The starting design is a 71-residue minibinder that lays its first and third helices across a sheet and the neighbouring loops of its target, large ribosomal subunit protein uL18 from Ignavibacteria.

Target sequence: MIKREKNVRLRSKIKIRKKISGVSNKPRMTVYRSLNNVYAQLIDDLKGNTLASASSLSKELKEELLKSKGKISKSKLVGILLAKKALQKNISEVVFDRNGYRYHGRIKAIADGAREGGLKF

Starting design: GREKEVRRMRGYITQSFSDAAKKVEKWKTKKEAKKIIKKTVKKLRRVLKKKLIDLDYYVRNSANNLEEAIQ

This is the structural model for those sequences.
């Protein structure tokens, strides 16, 4: 009885960690935003490393950001850049983590851009 | 449960860096921006220690991401 309860808790703990954790070949994509900017990164939760990052302040996007209109379009560009950096490191799958944000607006736009850029999630 | 508390803390860290980013956007010097980020990290590390939650890597990674953006 006690042994069986212990095993149930252990299996539940492992299951939860798999669902919300990132690893090197399937990192956790997480985002945060300010009034004017968005920030995204791919995290290996096992090693504690950032594998790639992108933002609406990334110098790689300077010209494209000047042409784009609105925060939604700029957020999509950030997602595309993050996907490009991920693919350069042979990362094609991620676990998306909204971190309490609703899945719409700029958050959705980052995800749409990341998918368009080739990430699977 | 413990999973829900960890998920809430990850959301709190995310919101804290959202707030830090808003403050950084108002300041014109890199020195002031780095100070805001350091204060945010210090505060979050204190909270994580009190709650015995292992999310220091997320605080560090988020701070580095914001610092890189303001270079």
């Amino acid at each position: 009885m006690i042994k069986r309860e212990k095993n149930v808790r252990l299996r539940s703990k492992i299951k939860i960690r798999k669902k919300i954790s990132g690893v090197s070949n399937k990192p956790r994509m997480t985002v945060y935003r300010s009034l004017n900017n968005v920030y995204a990164q791919l995290i290996d939760d096992l090693k504690g490393n950032t594998l790639a990052s992108a933002s609406s302040l990334s110098k790689e996007l300077k010209e494209e950001l000047l042409k784009s209109k609105g925060k939604i379009s700029k957020s999509k560009l950030v997602g595309i850049l993050l996907a490009k950096k991920a693919l350069q490191k042979n990362i094609s799958e991620v676990v998306f983590d909204r971190n309490g944000y609703r899945y719409h607006g700029r958050i959705k736009a980052i995800a749409d851009g990341a998918r368009e850029g080739g990430l699977k999630f | 449960g413990r999973e829900k508390e960890v998920r809430r803390m990850r959301g709190y860290i995310t919101q804290s860096f959202s707030d830090a980013a808003k403050k950084v956007e108002k300041w014109k010097t890199k020195k002031e921006a780095k100070k805001i980020i350091k204060k945010t990290v210090k505060k979050l590390r204190r909270v994580l220690k009190k709650k015995l939650i292992d999310l220091d890597y997320y605080v560090r990674n988020s701070a580095n991401n914001l610092e890189e953006a303001i270079q």

On the binder's first helix, R10 pairs with target D97, T14 and F17 lean on target Y32, and E25 reaches the target loop from S34 to N37. On the third, Y57 and Y58 cover target I43, while L66 and A69 meet target Y39. All structures and binding effects here are computed, and only experiments could confirm them.

What does R10K do? The binder's arginine forms a salt bridge with target D97, hydrogen-bonds to the backbone of I20 and lies against the like-charged R28. The result is a large predicted loss, with no reliable placement of the binder. Lysine keeps the charge, so a positive charge alone is apparently not enough here.

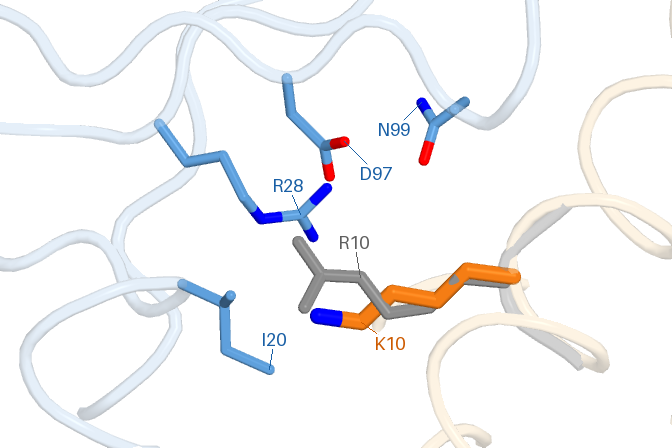
R10K laid onto the earlier pose, with the old side chain gray, the new one orange, and target I20, R28, D97 and N99 blue. Throughout, dashed lines are the polar contacts of just the one model drawn; only those that persist from model to model count as bonds in the text.

How about F17I, where the binder's phenylalanine rests against target Y32? Predicted binding is greatly reduced, and the mutant finds no convincing position on the target. Isoleucine is also hydrophobic, but its shorter, branched side chain probably cannot replace a flat ring against the tyrosine.

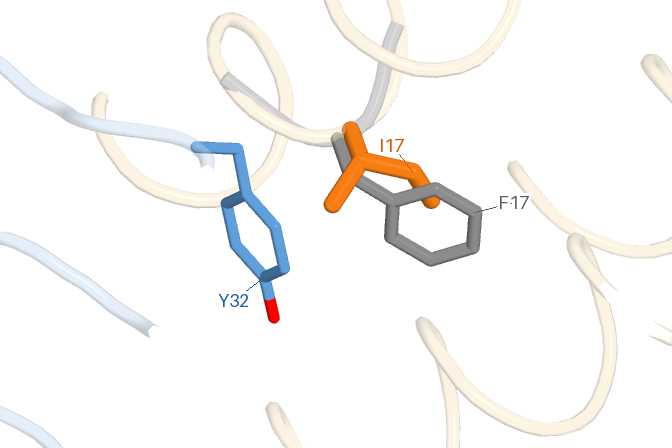
F17I laid onto the earlier pose, beside target Y32.

What follows from K22T, which shortens a first-helix lysine lying against target S34? The modelled interface improves greatly. Threonine hydrogen-bonds to the backbone of target L35, and a short polar side chain may hold this loop at less cost in flexibility than lysine. This mutant becomes the best design so far.

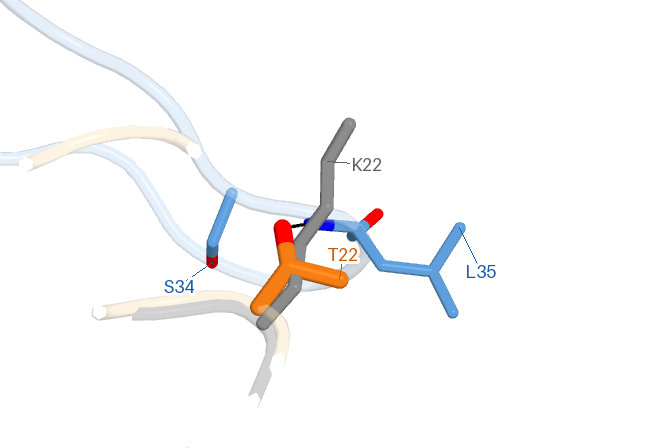
K22T beside target S34 and L35.

Does W27A matter, given that this binder loop tryptophan has no lasting contact with the target? Predicted binding is essentially unchanged. Alanine makes no lasting contact either, which suggests that the interface has little use for the large ring. W27 stays.

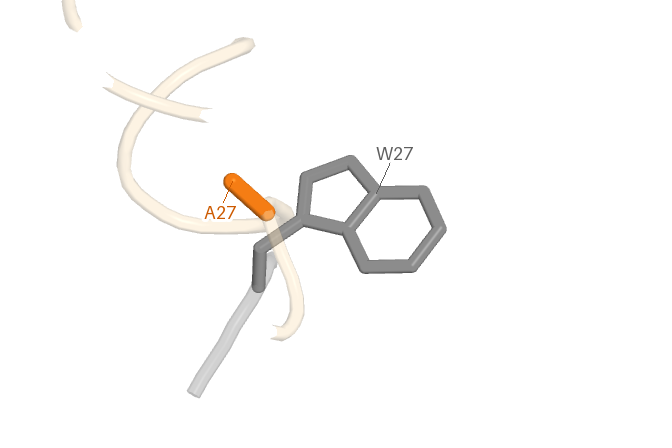
W27A, with no target residue near enough to draw.

What happens with Y57H? This third-helix tyrosine lies against target I43, D45 and G48 and hydrogen-bonds to D45. The change is expected to hurt. Histidine keeps the hydrogen bond and still touches D45 and G48, but it loses I43, so the smaller ring probably gives up useful hydrophobic packing.

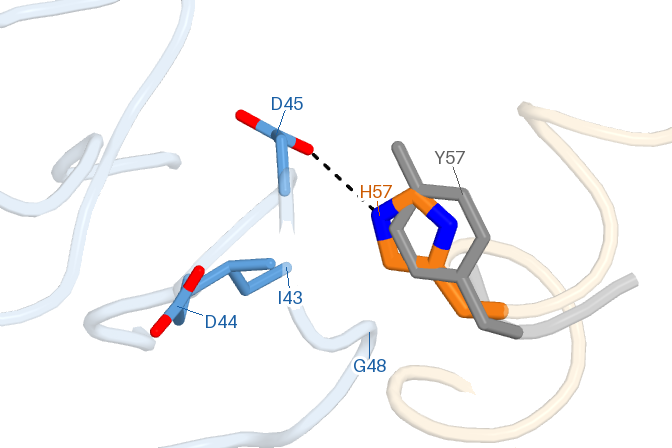
Y57H among target I43, D44, D45 and G48.

And Y57K, which replaces that same ring over target I43, D45 and G48 with a positively charged chain? Here the predicted loss is large, and no trustworthy bound arrangement emerges. Lysine could in principle pair with D45, but a flexible chain seems a poor substitute for the ring's broad surface.

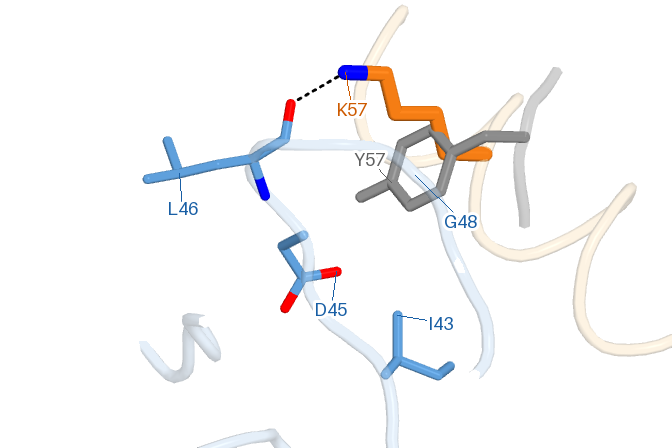
Y57K with target I43, D45, L46 and G48.

What of the opposite charge, Y57D, on the patch that tyrosine covers? Predicted binding is again sharply reduced, with the binder's position left uncertain. Aspartate is probably too short to cover target I43 and may also repel D45. The best design so far keeps Y57.

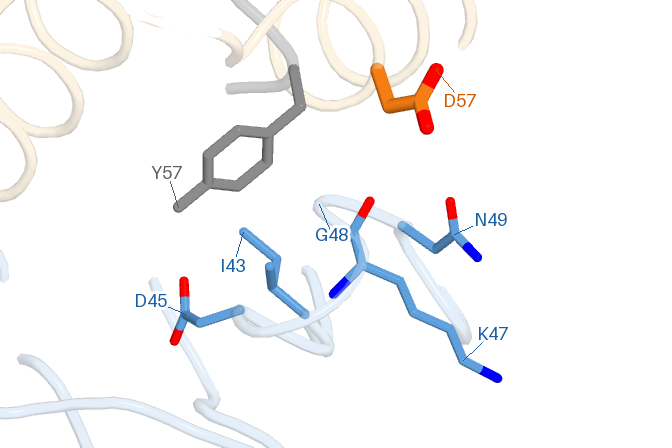
Y57D with target I43, D45, K47, G48 and N49.

How does E25W fare? The binder's glutamate hydrogen-bonds to target S34, N37 and the backbone of N36, and also rests against N36. The change is expected to hurt badly, and the complex can no longer be modelled with confidence. A carboxylate can accept several hydrogen bonds from this polar loop, a role that a bulky indole is unlikely to fill.

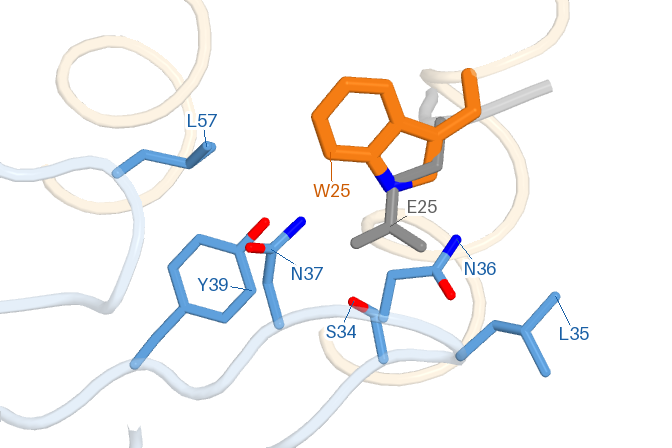
E25W laid onto the earlier pose, near target S34 to N37, Y39 and L57.

What if two neighbours change together, as in T22M+E25Y? Binder T22 bonds to the backbone of target L35, and E25 to S34, N36 and N37. The pair brings a large predicted loss and leaves no dependable docking to inspect. Disturbing both sets of bonds to the loop is a plausible cause, though the blame cannot be divided between the changes.

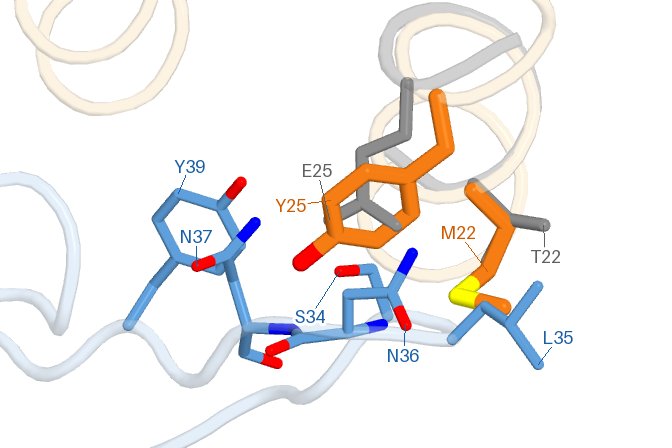
T22M+E25Y laid onto the earlier pose, near target S34 to N37 and Y39.

What comes of L52G, at a binder loop leucine that makes no sustained contact with the target? Predicted binding is improved. Glycine also stays clear of the target, so contacts do not explain the result, although its backbone freedom might let the loop turn more easily. The best design so far now carries K22T+L52G.

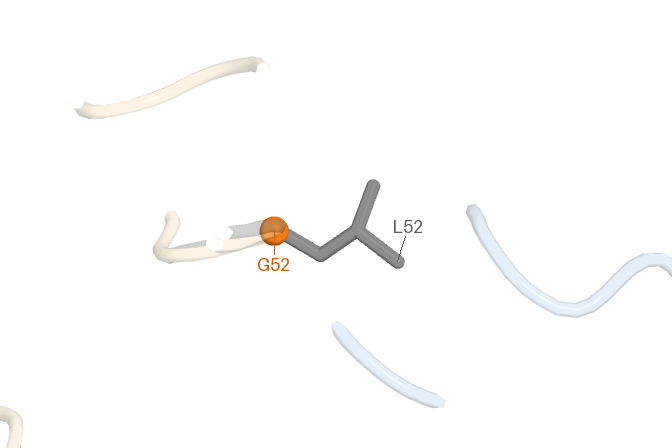
L52G, with the old binder laid onto the new pose and no target residue close enough to show.

What would N65Y do on the third helix? In the best design so far, this asparagine hydrogen-bonds to target Y32 and sits against Y32 and Q41. The modelled interface deteriorates greatly. Yet tyrosine touches target Y39, Q41, S53, A54 and S55, with hydrogen bonds to the last two. Its position no longer contacts Y32, and binder E25 loses a hydrogen bond to target N36 while coming to rest against N37. The larger ring may shift the binder's seating, a reminder that more contacts need not mean a better fit.

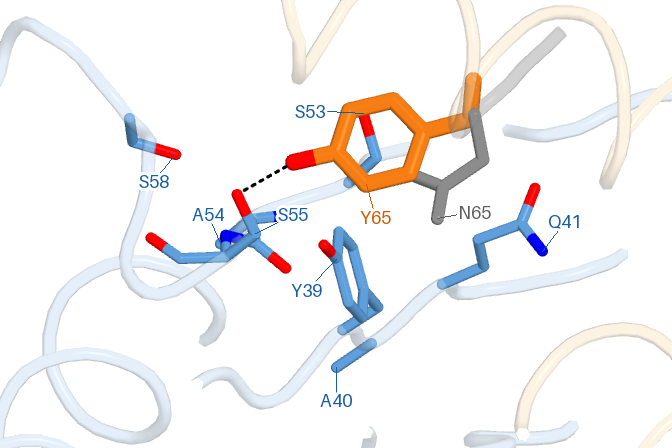
N65Y among target Y39, A40, Q41, S53, A54, S55 and S58.

How does the charge reversal E68K play out, at a third-helix glutamate that now only grazes target S53? Predicted binding stays about the same. Lysine finds no regular partner, suggesting that charge matters little at this edge of the interface, and the change is not kept.

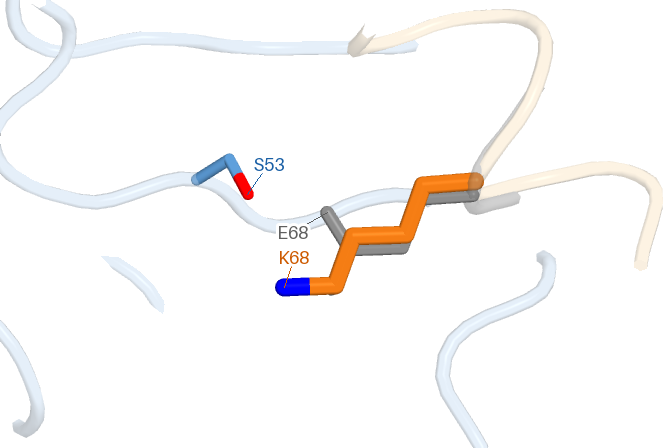
E68K near target S53.

What should we expect from E3D+N61A? Binder E3, on the first helix, has no persistent target contact at this stage, while N61, on the third, touches target N49 and hydrogen-bonds to T50 and the backbone of G48. Together the changes give a predicted gain. D3 just brushes target K19, and A61 settles against I43 and T50. Nearby, binder S62 gains packing and a backbone hydrogen bond with target Y32, and binder N65 exchanges its bond to Y32 for contact with Y39; binder S18 loses a bond to target Y101. Alanine may let the helix sit more snugly, but neither change is tested alone. Both are carried forward.

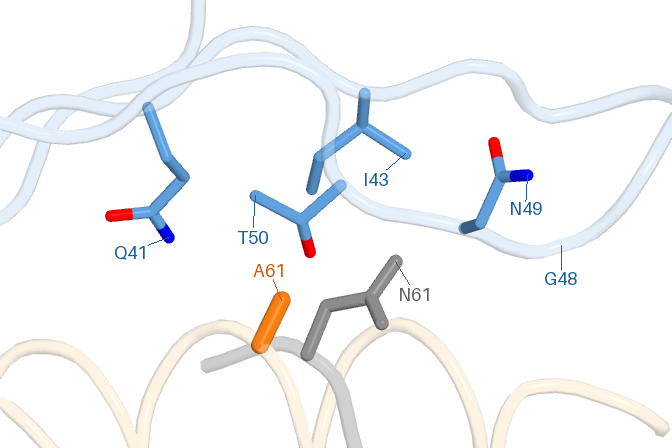
N61A with target Q41, I43, G48, N49 and T50.

What does E25D do to the first-helix glutamate's hydrogen bonds with target S34, N36 and N37? The modelled interface is about as good as before. Aspartate bonds to S34, N37 and the backbones of L35 and N36, and binder A21 picks up contact with target Y32. Set beside the aromatic replacements, this suggests that the carboxylate matters more than its exact reach. E25 is retained.

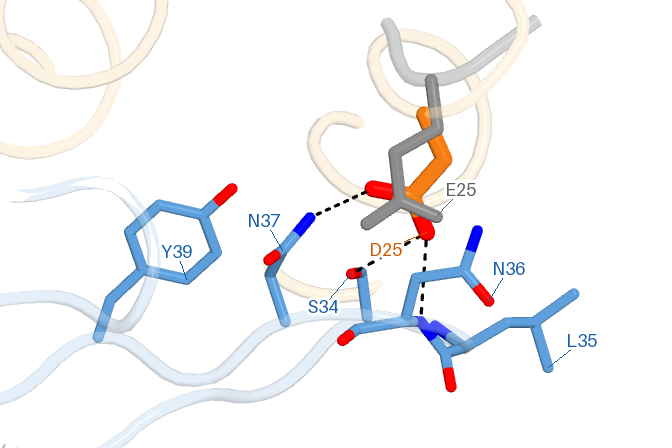
E25D beside target S34, L35, N36, N37 and Y39.

And R10I, which puts a hydrophobic side chain where the binder's arginine meets target D97, R28 and the backbone of I20? Predicted binding is roughly unchanged. Isoleucine nestles against I20, so the salt bridge appears dispensable in this design. Hydrophobic contact and relief from repulsion by R28 may compensate, whereas lysine would keep the repulsion without arginine's hydrogen-bonding geometry. That comparison is tentative, since the two mutants come from different designs. R10 remains.

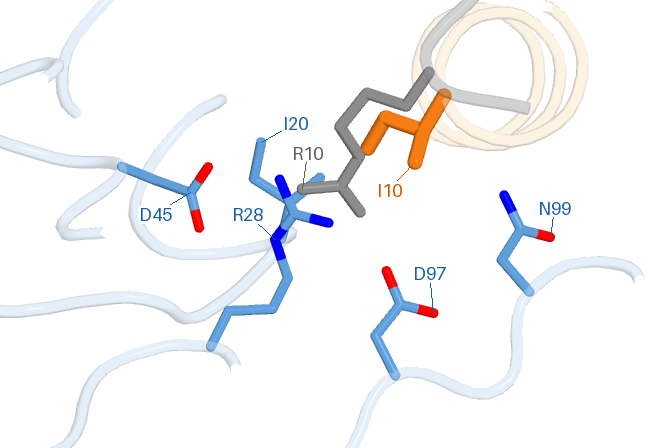
R10I with target I20, R28, D45, D97 and N99.

What is the effect of Y57T, which offers a hydroxyl on a short side chain where the binder's tyrosine covers target I43 and G48 and bonds to D45? It is expected to hurt a great deal. Threonine touches G48 and N49 and bonds to the G48 backbone, leaving I43 and D45 behind. Binder E25 also loses its hold on target N36, while gaining contacts with N37 and Y39. As with the other replacements here, the likely lesson is that tyrosine supplies both surface and reach.

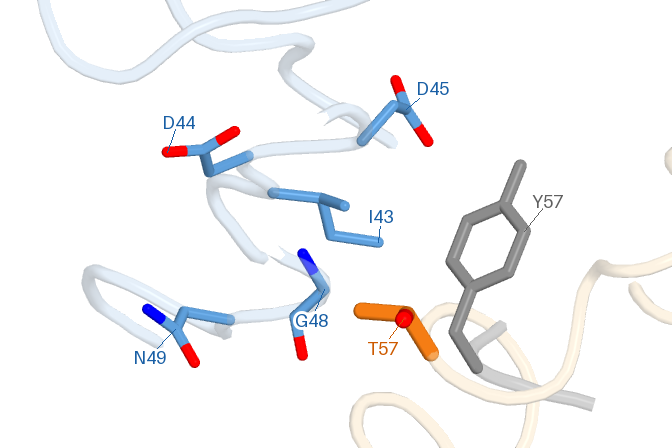
Y57T with target I43, D44, D45, G48 and N49.

The best design overall is E3D+K22T+L52G+N61A, a large predicted gain over the start, with a confidently modelled interface.

Its sequence is: GRDKEVRRMRGYITQSFSDAATKVEKWKTKKEAKKIIKKTVKKLRRVLKKKGIDLDYYVRASANNLEEAIQ

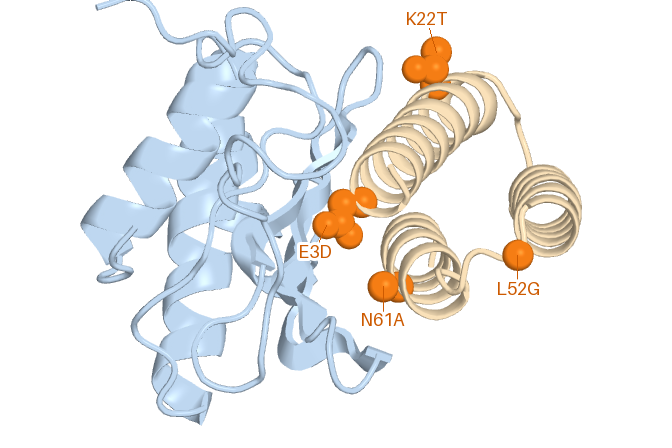
The whole final complex, with the target pale blue, the binder pale orange and the side chains that differ from the start as orange spheres.

So what does this target want from a binder? Along the first helix, the predictions favor an aromatic ring at 17 against target Y32, a short hydrogen-bonding threonine at 22, and a carboxylate of either length at 25 for the target's S34 to N37 loop. Binder position 10 accepts arginine or isoleucine. Along the third helix, they favor tyrosine at 57, spanning target I43 and D45, and a small alanine at 61, at least in company with binder D3. Glycine is preferred to leucine at binder position 52, away from the interface. Binder T14, Y58, S62 and L66 also contact the target's sheet, though no mutant probes them.

The predictions argue against lysine at binder position 10, isoleucine at 17, bulky rings at 25 or 65, and smaller or charged replacements for Y57.